Fitting a minibinder to the helices of an ESAT-6-like protein

The surface covered by this binder was a stretch of helices on an ESAT-6-like protein from Thermomonosporaceae. Leucines, alanines and aromatic rings made much of it hydrophobic, with charged and polar side chains among them. The binder, 81 residues long, lay against it mainly through its third and fourth helices.

The target sequence: MVLIQAEFAAFREAERDFERALQRLETVLDNLEGDLEQSLAEWDGDARRAYAKARDRWDKSARDLHAELARLHRAIARAHLNFRSSSSTNVRMWSG

The starting binder: SSPTSAEKAFAEVYEKFKAGEVKSADELIEKAQEAIRELAENGDTDPSVPFLYLLLDHIKENASEEEKELIFEVMYMIIQQ

Co-folded model of the target and the binder:
């Protein structure tokens, strides 16, 4: 009972750290594009389009990871609430 | 889709970093960029070659050591998707 609650808390902390890293990577990707804007304007059209395709693939993959993390977060949160509801009935009975 | 050769090169250096064979985040960047440069020199024209090279440069200049390690982990996850 108490051990599972500690494990849920540890999971939520790791999940937050991973989400921050994802957001940081996305910021780096955006900043890279901004820094290269003048250089990209000097590339031929085929090279610029190829670079944009690679960047877009990575942007999409990062957004997909965010979506998967959000789905996992909701599933874990729902499981934790279901466990806590069952356990809190027992805890209230024993506590009071 | 399958990882490109440049993405595989990064992932392999990341695995060595996790195994302790590459000792720092900056060494990881250097070794990954060397491998990616070799791909370009051997005629690899895939857009991930310049993209990853430049992304690693930007991470080197703009992220703290702790942030570098977290960013690399996310990059590895993206590649292995």

All structures and binding outcomes here were computed, and none was measured. Each trial made substitutions in the working design, meaning the best binder up to that point.

Trial 1 combined F51V and N62L and was predicted to weaken binding greatly. Binder F51, in helix 3, had nestled among target L29, Y51, A54, R55 and W58, while N62 had made a backbone hydrogen bond with target R24. Valine probably could not fill the ring's space, although the variant had no reliable bound structure to check.

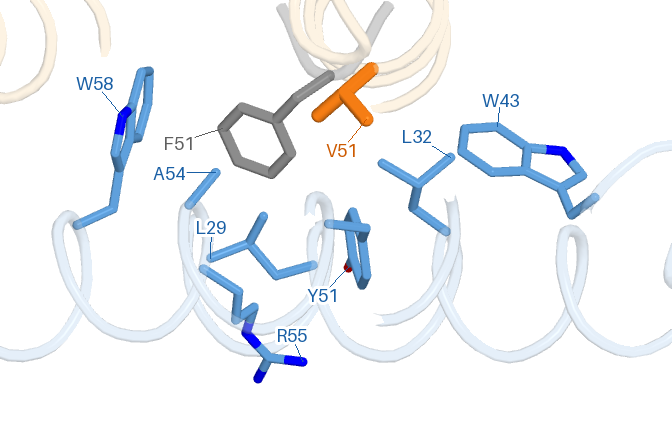
F51V near target L29, Y51, R55 and W58, with the old side chain gray, the new one orange and target residues blue. Each close-up shows one of several predicted models, with close polar atoms joined by dashes; the discussion ignores those that don't recur across predictions.

In trial 2, F17Y and H58D were predicted to weaken binding. Binder F17 had no lasting contact, but H58, in helix 3, had rested on target N31 and L32 and hydrogen-bonded to D35. The new placement was uncertain, though an aspartate facing that acidic residue might have been repelled.

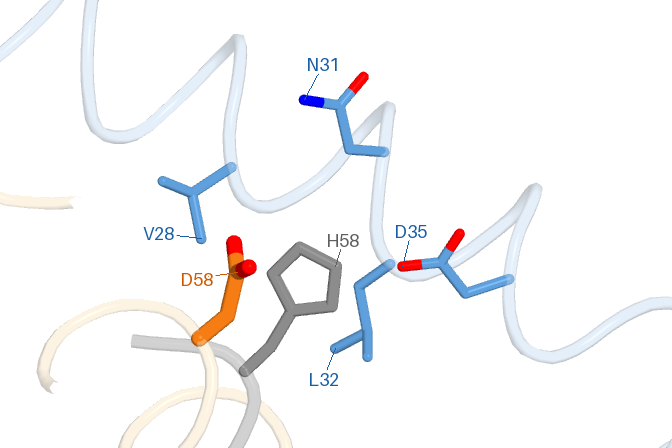
H58D beside target V28, N31, L32 and D35.

Trial 3, E7Y with P47W, was predicted to weaken binding sharply. From helix 1, E7 had formed a salt bridge with target R57 and a hydrogen bond with W58, and binder P47 had sat against target A50. No dependable complex emerged, leaving both the lost charge and tryptophan's bulk as possible causes.

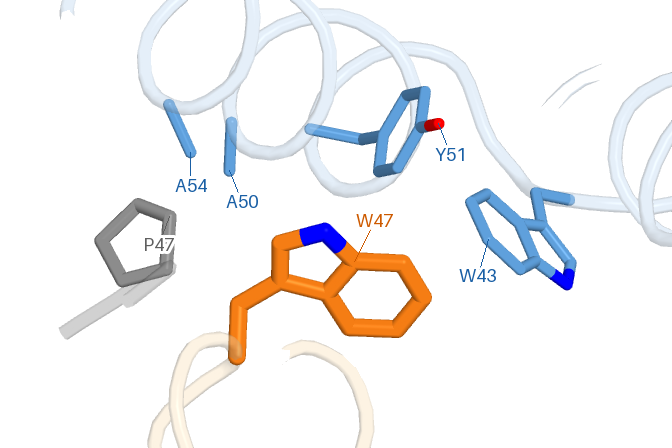
P47W near target W43, A50, Y51 and A54.

L54V and L70A, in trial 4, were predicted to weaken binding. Binder L54 had met target L32 and L36, whereas L70 had only grazed target A21. Shorter side chains may have given up hydrophobic contact, but the variant could not be placed with confidence.

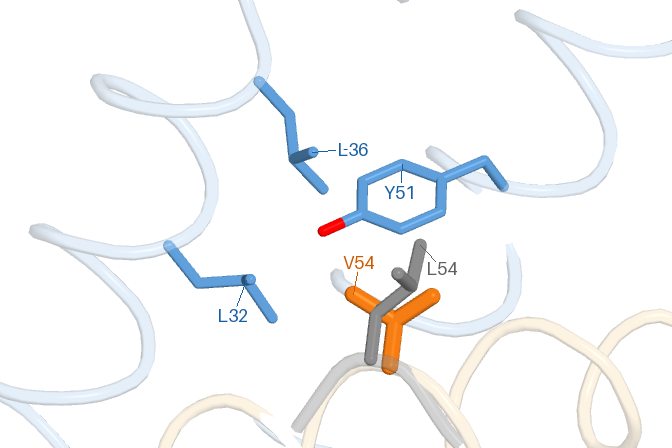
L54V near target L32, L36 and Y51.

Trial 5 paired H58Y with L70K and was predicted to strengthen binding. The tyrosine kept histidine's contacts with target N31 and L32, added V28, and hydrogen-bonded to N31 in place of D35. Binder K70, like the leucine before it, only brushed target A21. A larger ring with a polar tip plausibly suited this mixed patch, though neither change was tested alone. Both entered the working design.

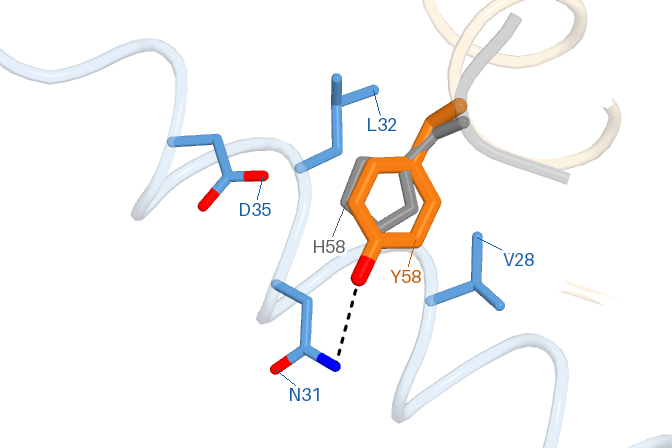
H58Y beside target V28, N31, L32 and D35.

In trial 6, F51Q and I59L were predicted to weaken binding greatly. The glutamine hydrogen-bonded to target W58 but lost the ring's contacts with L29 and R55. Binder L59 settled against target V28, which isoleucine had hardly reached. Elsewhere, the hydrogen bond to target N31 disappeared, as did contacts from binder V74 and I78 to target L25 and A62. One new polar bond apparently could not repay those losses.

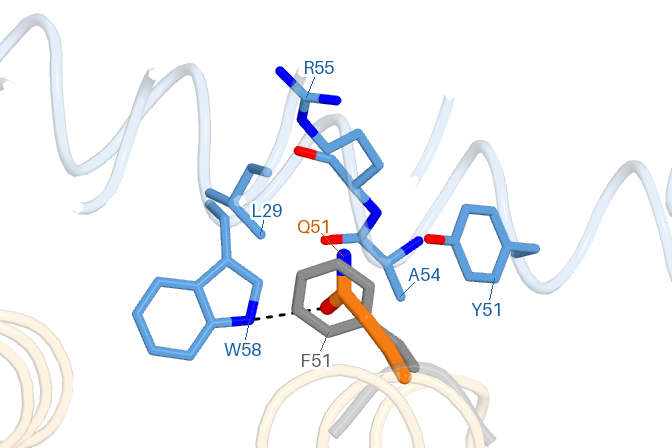
F51Q among target L29, Y51, A54, R55 and W58.

Trial 7 introduced S48L and L55M, which were predicted to weaken binding severely. In helix 3, L48 made firmer contact with target A54 than serine had, while M55 kept target L29 but exchanged L32 for W58. Binder I78 also lost target A62. The new shapes may have disturbed how the helices sat together.

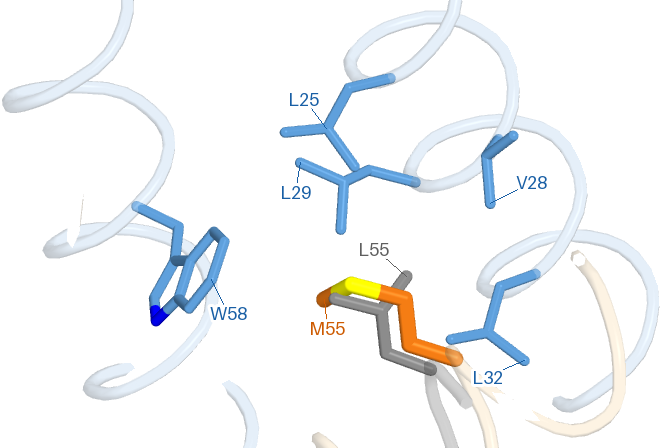
L55M near target L25, L29, L32 and W58.

With F51I and I78V, trial 8 was predicted to weaken binding greatly. The first removed the broad ring from helix 3, and the second shortened a helix 4 residue that had touched target W58 and A62. The new contacts were unresolved, but both changes could have loosened the fit around that tryptophan.

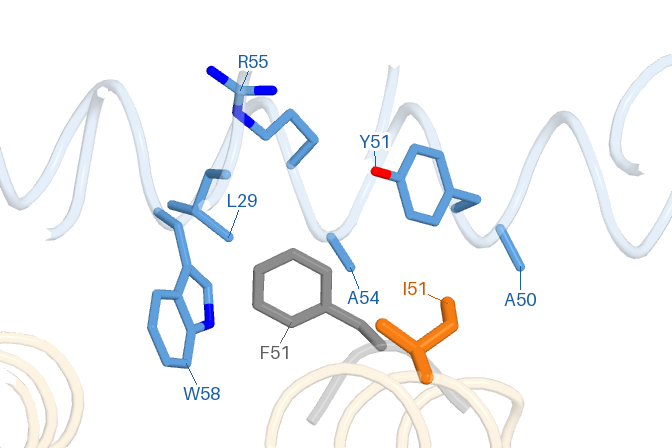
F51I among target L29, Y51, A54, R55 and W58.

Trial 9 put F51L and I78M at the same positions and was predicted to weaken binding sharply. Again there was no trustworthy bound structure. Both side chains remained hydrophobic, suggesting that the surface around target W58 also demanded a particular shape.

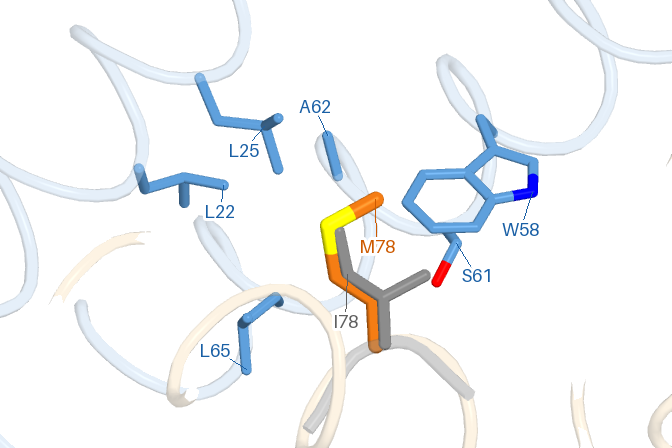
I78M near target W58, S61, A62 and L65.

In trial 10, F51L and M75V were predicted to weaken binding by a wide margin. Binder M75 had spanned target L25 and W58 from helix 4, a reach that valine would struggle to match. With the placement unclear and the phenylalanine also gone, the two effects could not be separated.

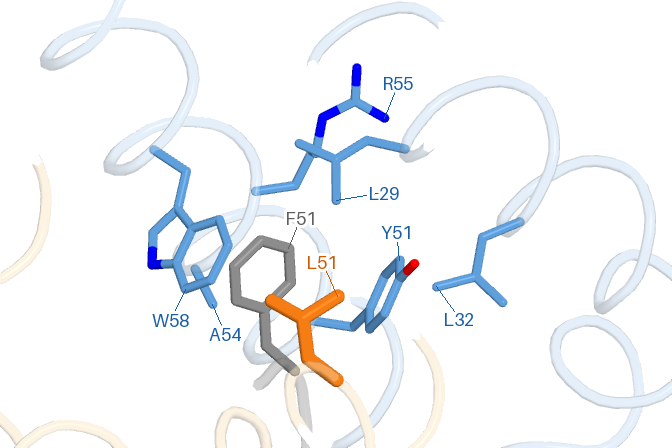
F51L among target L29, Y51, A54, R55 and W58.

Trial 11, E7Y with E67D, was predicted to weaken binding greatly. The two glutamates had formed salt bridges with target R57 and R24, respectively. Tyrosine removed one charge and aspartate held the other on a shorter arm, so both bridges may have suffered, though no reliable complex confirmed this.

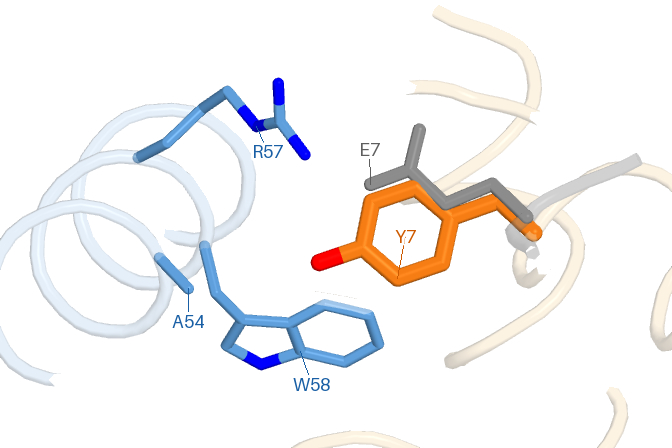
E7Y beside target A54, R57 and W58.

E7F and F51Y, in trial 12, were predicted to weaken binding severely. Phenylalanine could not reproduce glutamate's polar bonds to target R57 and W58, and tyrosine brought a hydroxyl to a largely hydrophobic site. Either could have been costly, and the variant's position on the target remained uncertain.

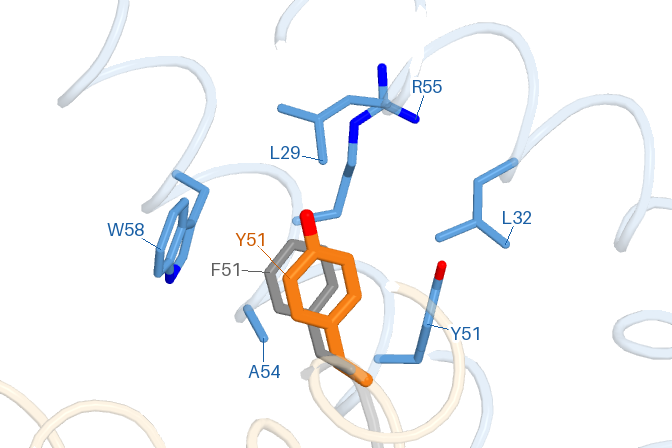
F51Y, overlaid on the earlier design's pose, among target L29, Y51, R55 and W58.

Trial 13 combined F51V, V74M and I79F and was predicted to weaken binding greatly. Binder M74 retained target F18, A21, L22 and L25, and F79 retained target W58, but V51 lost target L29 and R55. Binder S1 and S2 gained hydrogen bonds to target R57, and P47 reached target K53. These gains apparently did not offset the missing ring, the lost hydrogen bond to target N31, and reduced helix 4 contact with target L25 and W58.

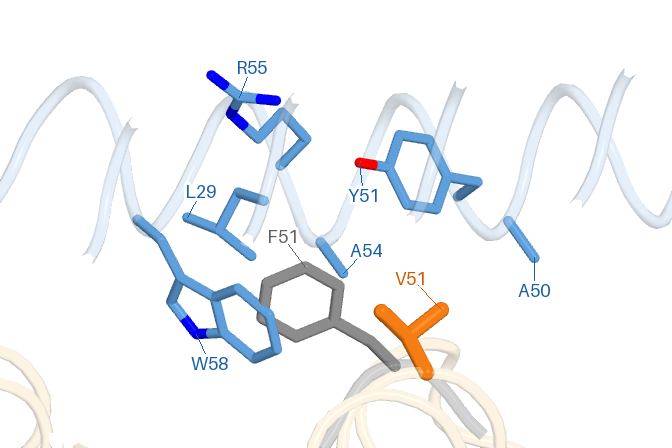
F51V near target L29, Y51, A54, R55 and W58.

In trial 14, Y58M and V74L were predicted to weaken binding sharply. Methionine lacked the ring and hydroxyl that had engaged target V28, N31 and L32, while leucine may have crowded valine's place among target F18, A21, L22 and L25. The new arrangement was too uncertain to tell.

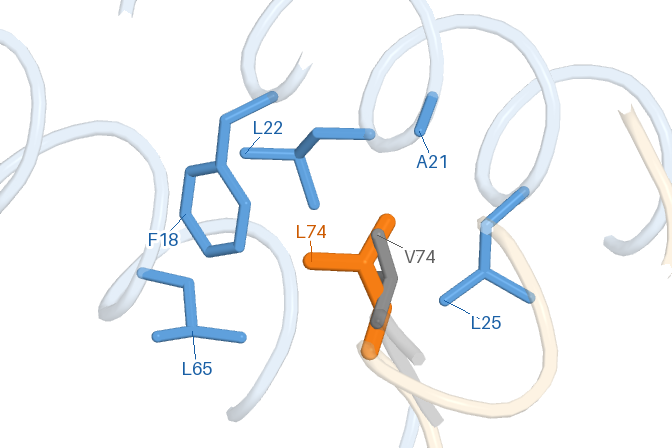
V74L among target F18, A21, L22 and L25.

Trial 15, I79V with Q81Y, was predicted to strengthen binding. The valine in helix 4 lay against target W58, as isoleucine had. At the binder's tail, glutamine had skimmed target S61, D64 and L65, and tyrosine merely skimmed E68. These contacts did not explain the gain. Both substitutions joined the working design.

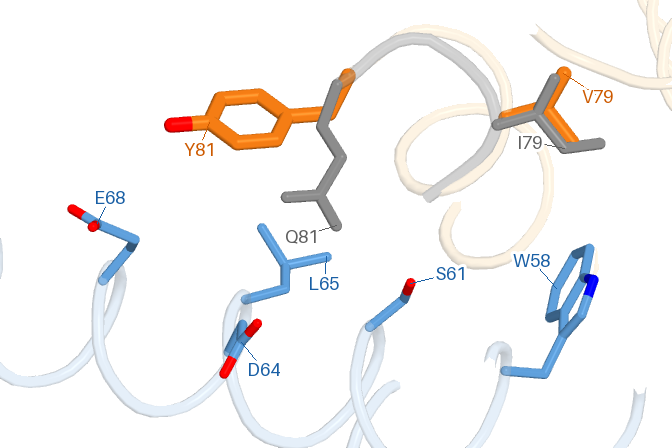
Q81Y and I79V near target W58, S61, L65 and E68.

S2N, K18R and Y81Q, in trial 16, were predicted to weaken binding. Binder N2 began to graze target R57, position 18 still had no steady contact, and the restored glutamine hydrogen-bonded to target S61 and met L65. Binder I78 gained target S61, while P47 lost target A54. The contacts offered no clear reason for the decline.

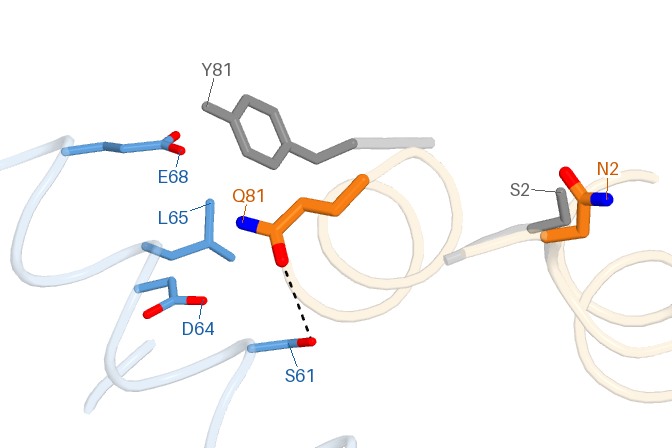
Y81Q and S2N, shown with target S61, D64, L65 and E68.

Trial 17 paired E7K with L54M and was predicted to weaken binding greatly. Methionine kept leucine's contacts with target L36, W43 and Y51, but lysine lost glutamate's hold on target R57 and W58. Binder D46 took up a salt bridge with that arginine and Y58 gained a hydrogen bond to target D35, while binder L52 and E73 lost target W58 and F18, respectively. Reversing a charge beside an arginine seemed the likelier cause, though it was not isolated.

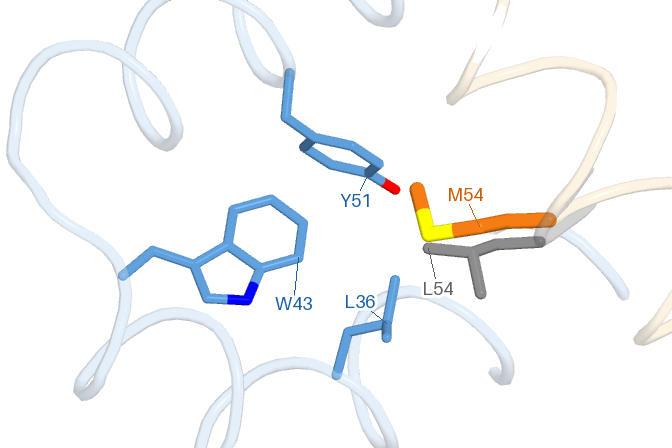
L54M beside target L36, W43 and Y51.

In trial 18, S2N and F72L were predicted to weaken binding severely. Neither position touched the target consistently before or after, so the contacts gave no explanation. F72, in helix 4, may have supported the binder's own fold.

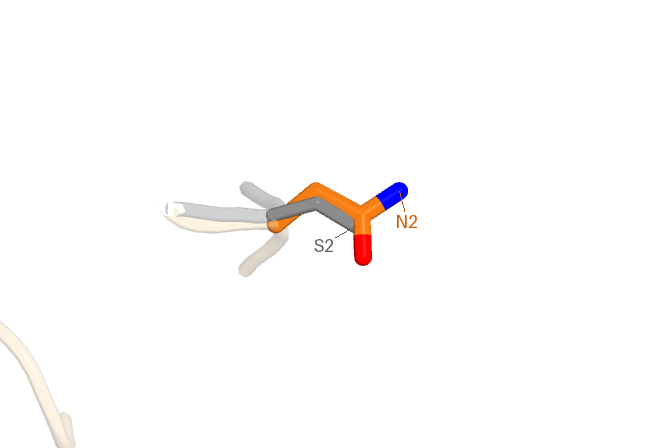
S2N, with no target residue near enough to be drawn.

Trial 19 combined S2N, M77F and Y81Q and was predicted to strengthen binding. In helix 4, methionine had touched target F18, whereas phenylalanine spanned both F18 and L65. Binder N2 made no steady contact, Q81 brushed target L65 in place of E68, and binder I59 gained target V28. Since S2N and Y81Q had also appeared in trial 16, the ring's hydrophobic bridge was an appealing explanation, but K18R in that trial prevented a clean comparison. All three substitutions were kept.

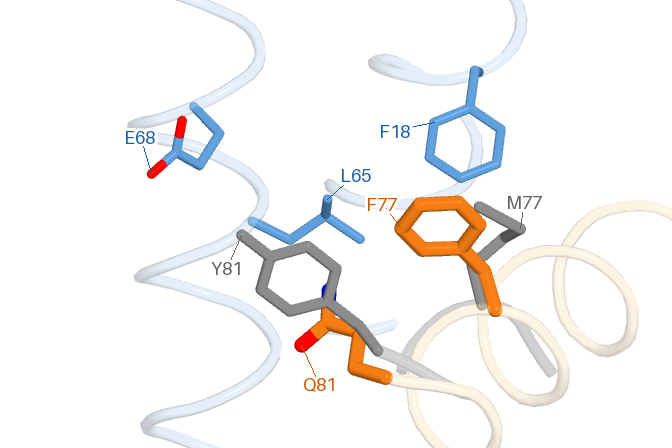
M77F and Y81Q near target F18, L65 and E68.

That design was the best overall and was predicted to bind far more strongly than the start. It carried S2N, H58Y, L70K, M77F and I79V, with position 81 back to glutamine.

Its sequence: SNPTSAEKAFAEVYEKFKAGEVKSADELIEKAQEAIRELAENGDTDPSVPFLYLLLDYIKENASEEEKEKIFEVMYFIVQQ

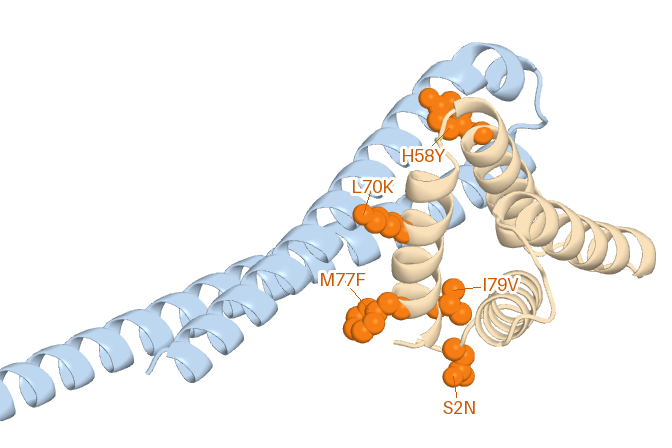
The final complex, with the target pale blue, the binder pale orange and side chains that differ from the start as orange spheres.

Against this target, the predictions favored a closely fitted hydrophobic face. Binder F51 sat at its center, joined around target W58 by L52, M75, I78 and V79, while binder L54, L55, I71 and V74 covered the target's leucines. The preferred designs also had a hydrogen-bonding aromatic at binder position 58, facing target V28 and N31, and a phenylalanine at 77, spanning target F18 and L65. Glutamates at binder positions 7 and 67 paired with target R57 and R24.

The predictions disfavored every design that replaced binder F51, even with tyrosine, and every one that made E7 aromatic or positive. They also argued for caution in shortening binder L54, M75 or I78, enlarging V74, placing an acid near target D35, or assuming that a residue outside the interface, such as F72, was free to change. Because substitutions always came in groups, the repeated patterns at binder positions 51 and 7 were the best supported of these preferences.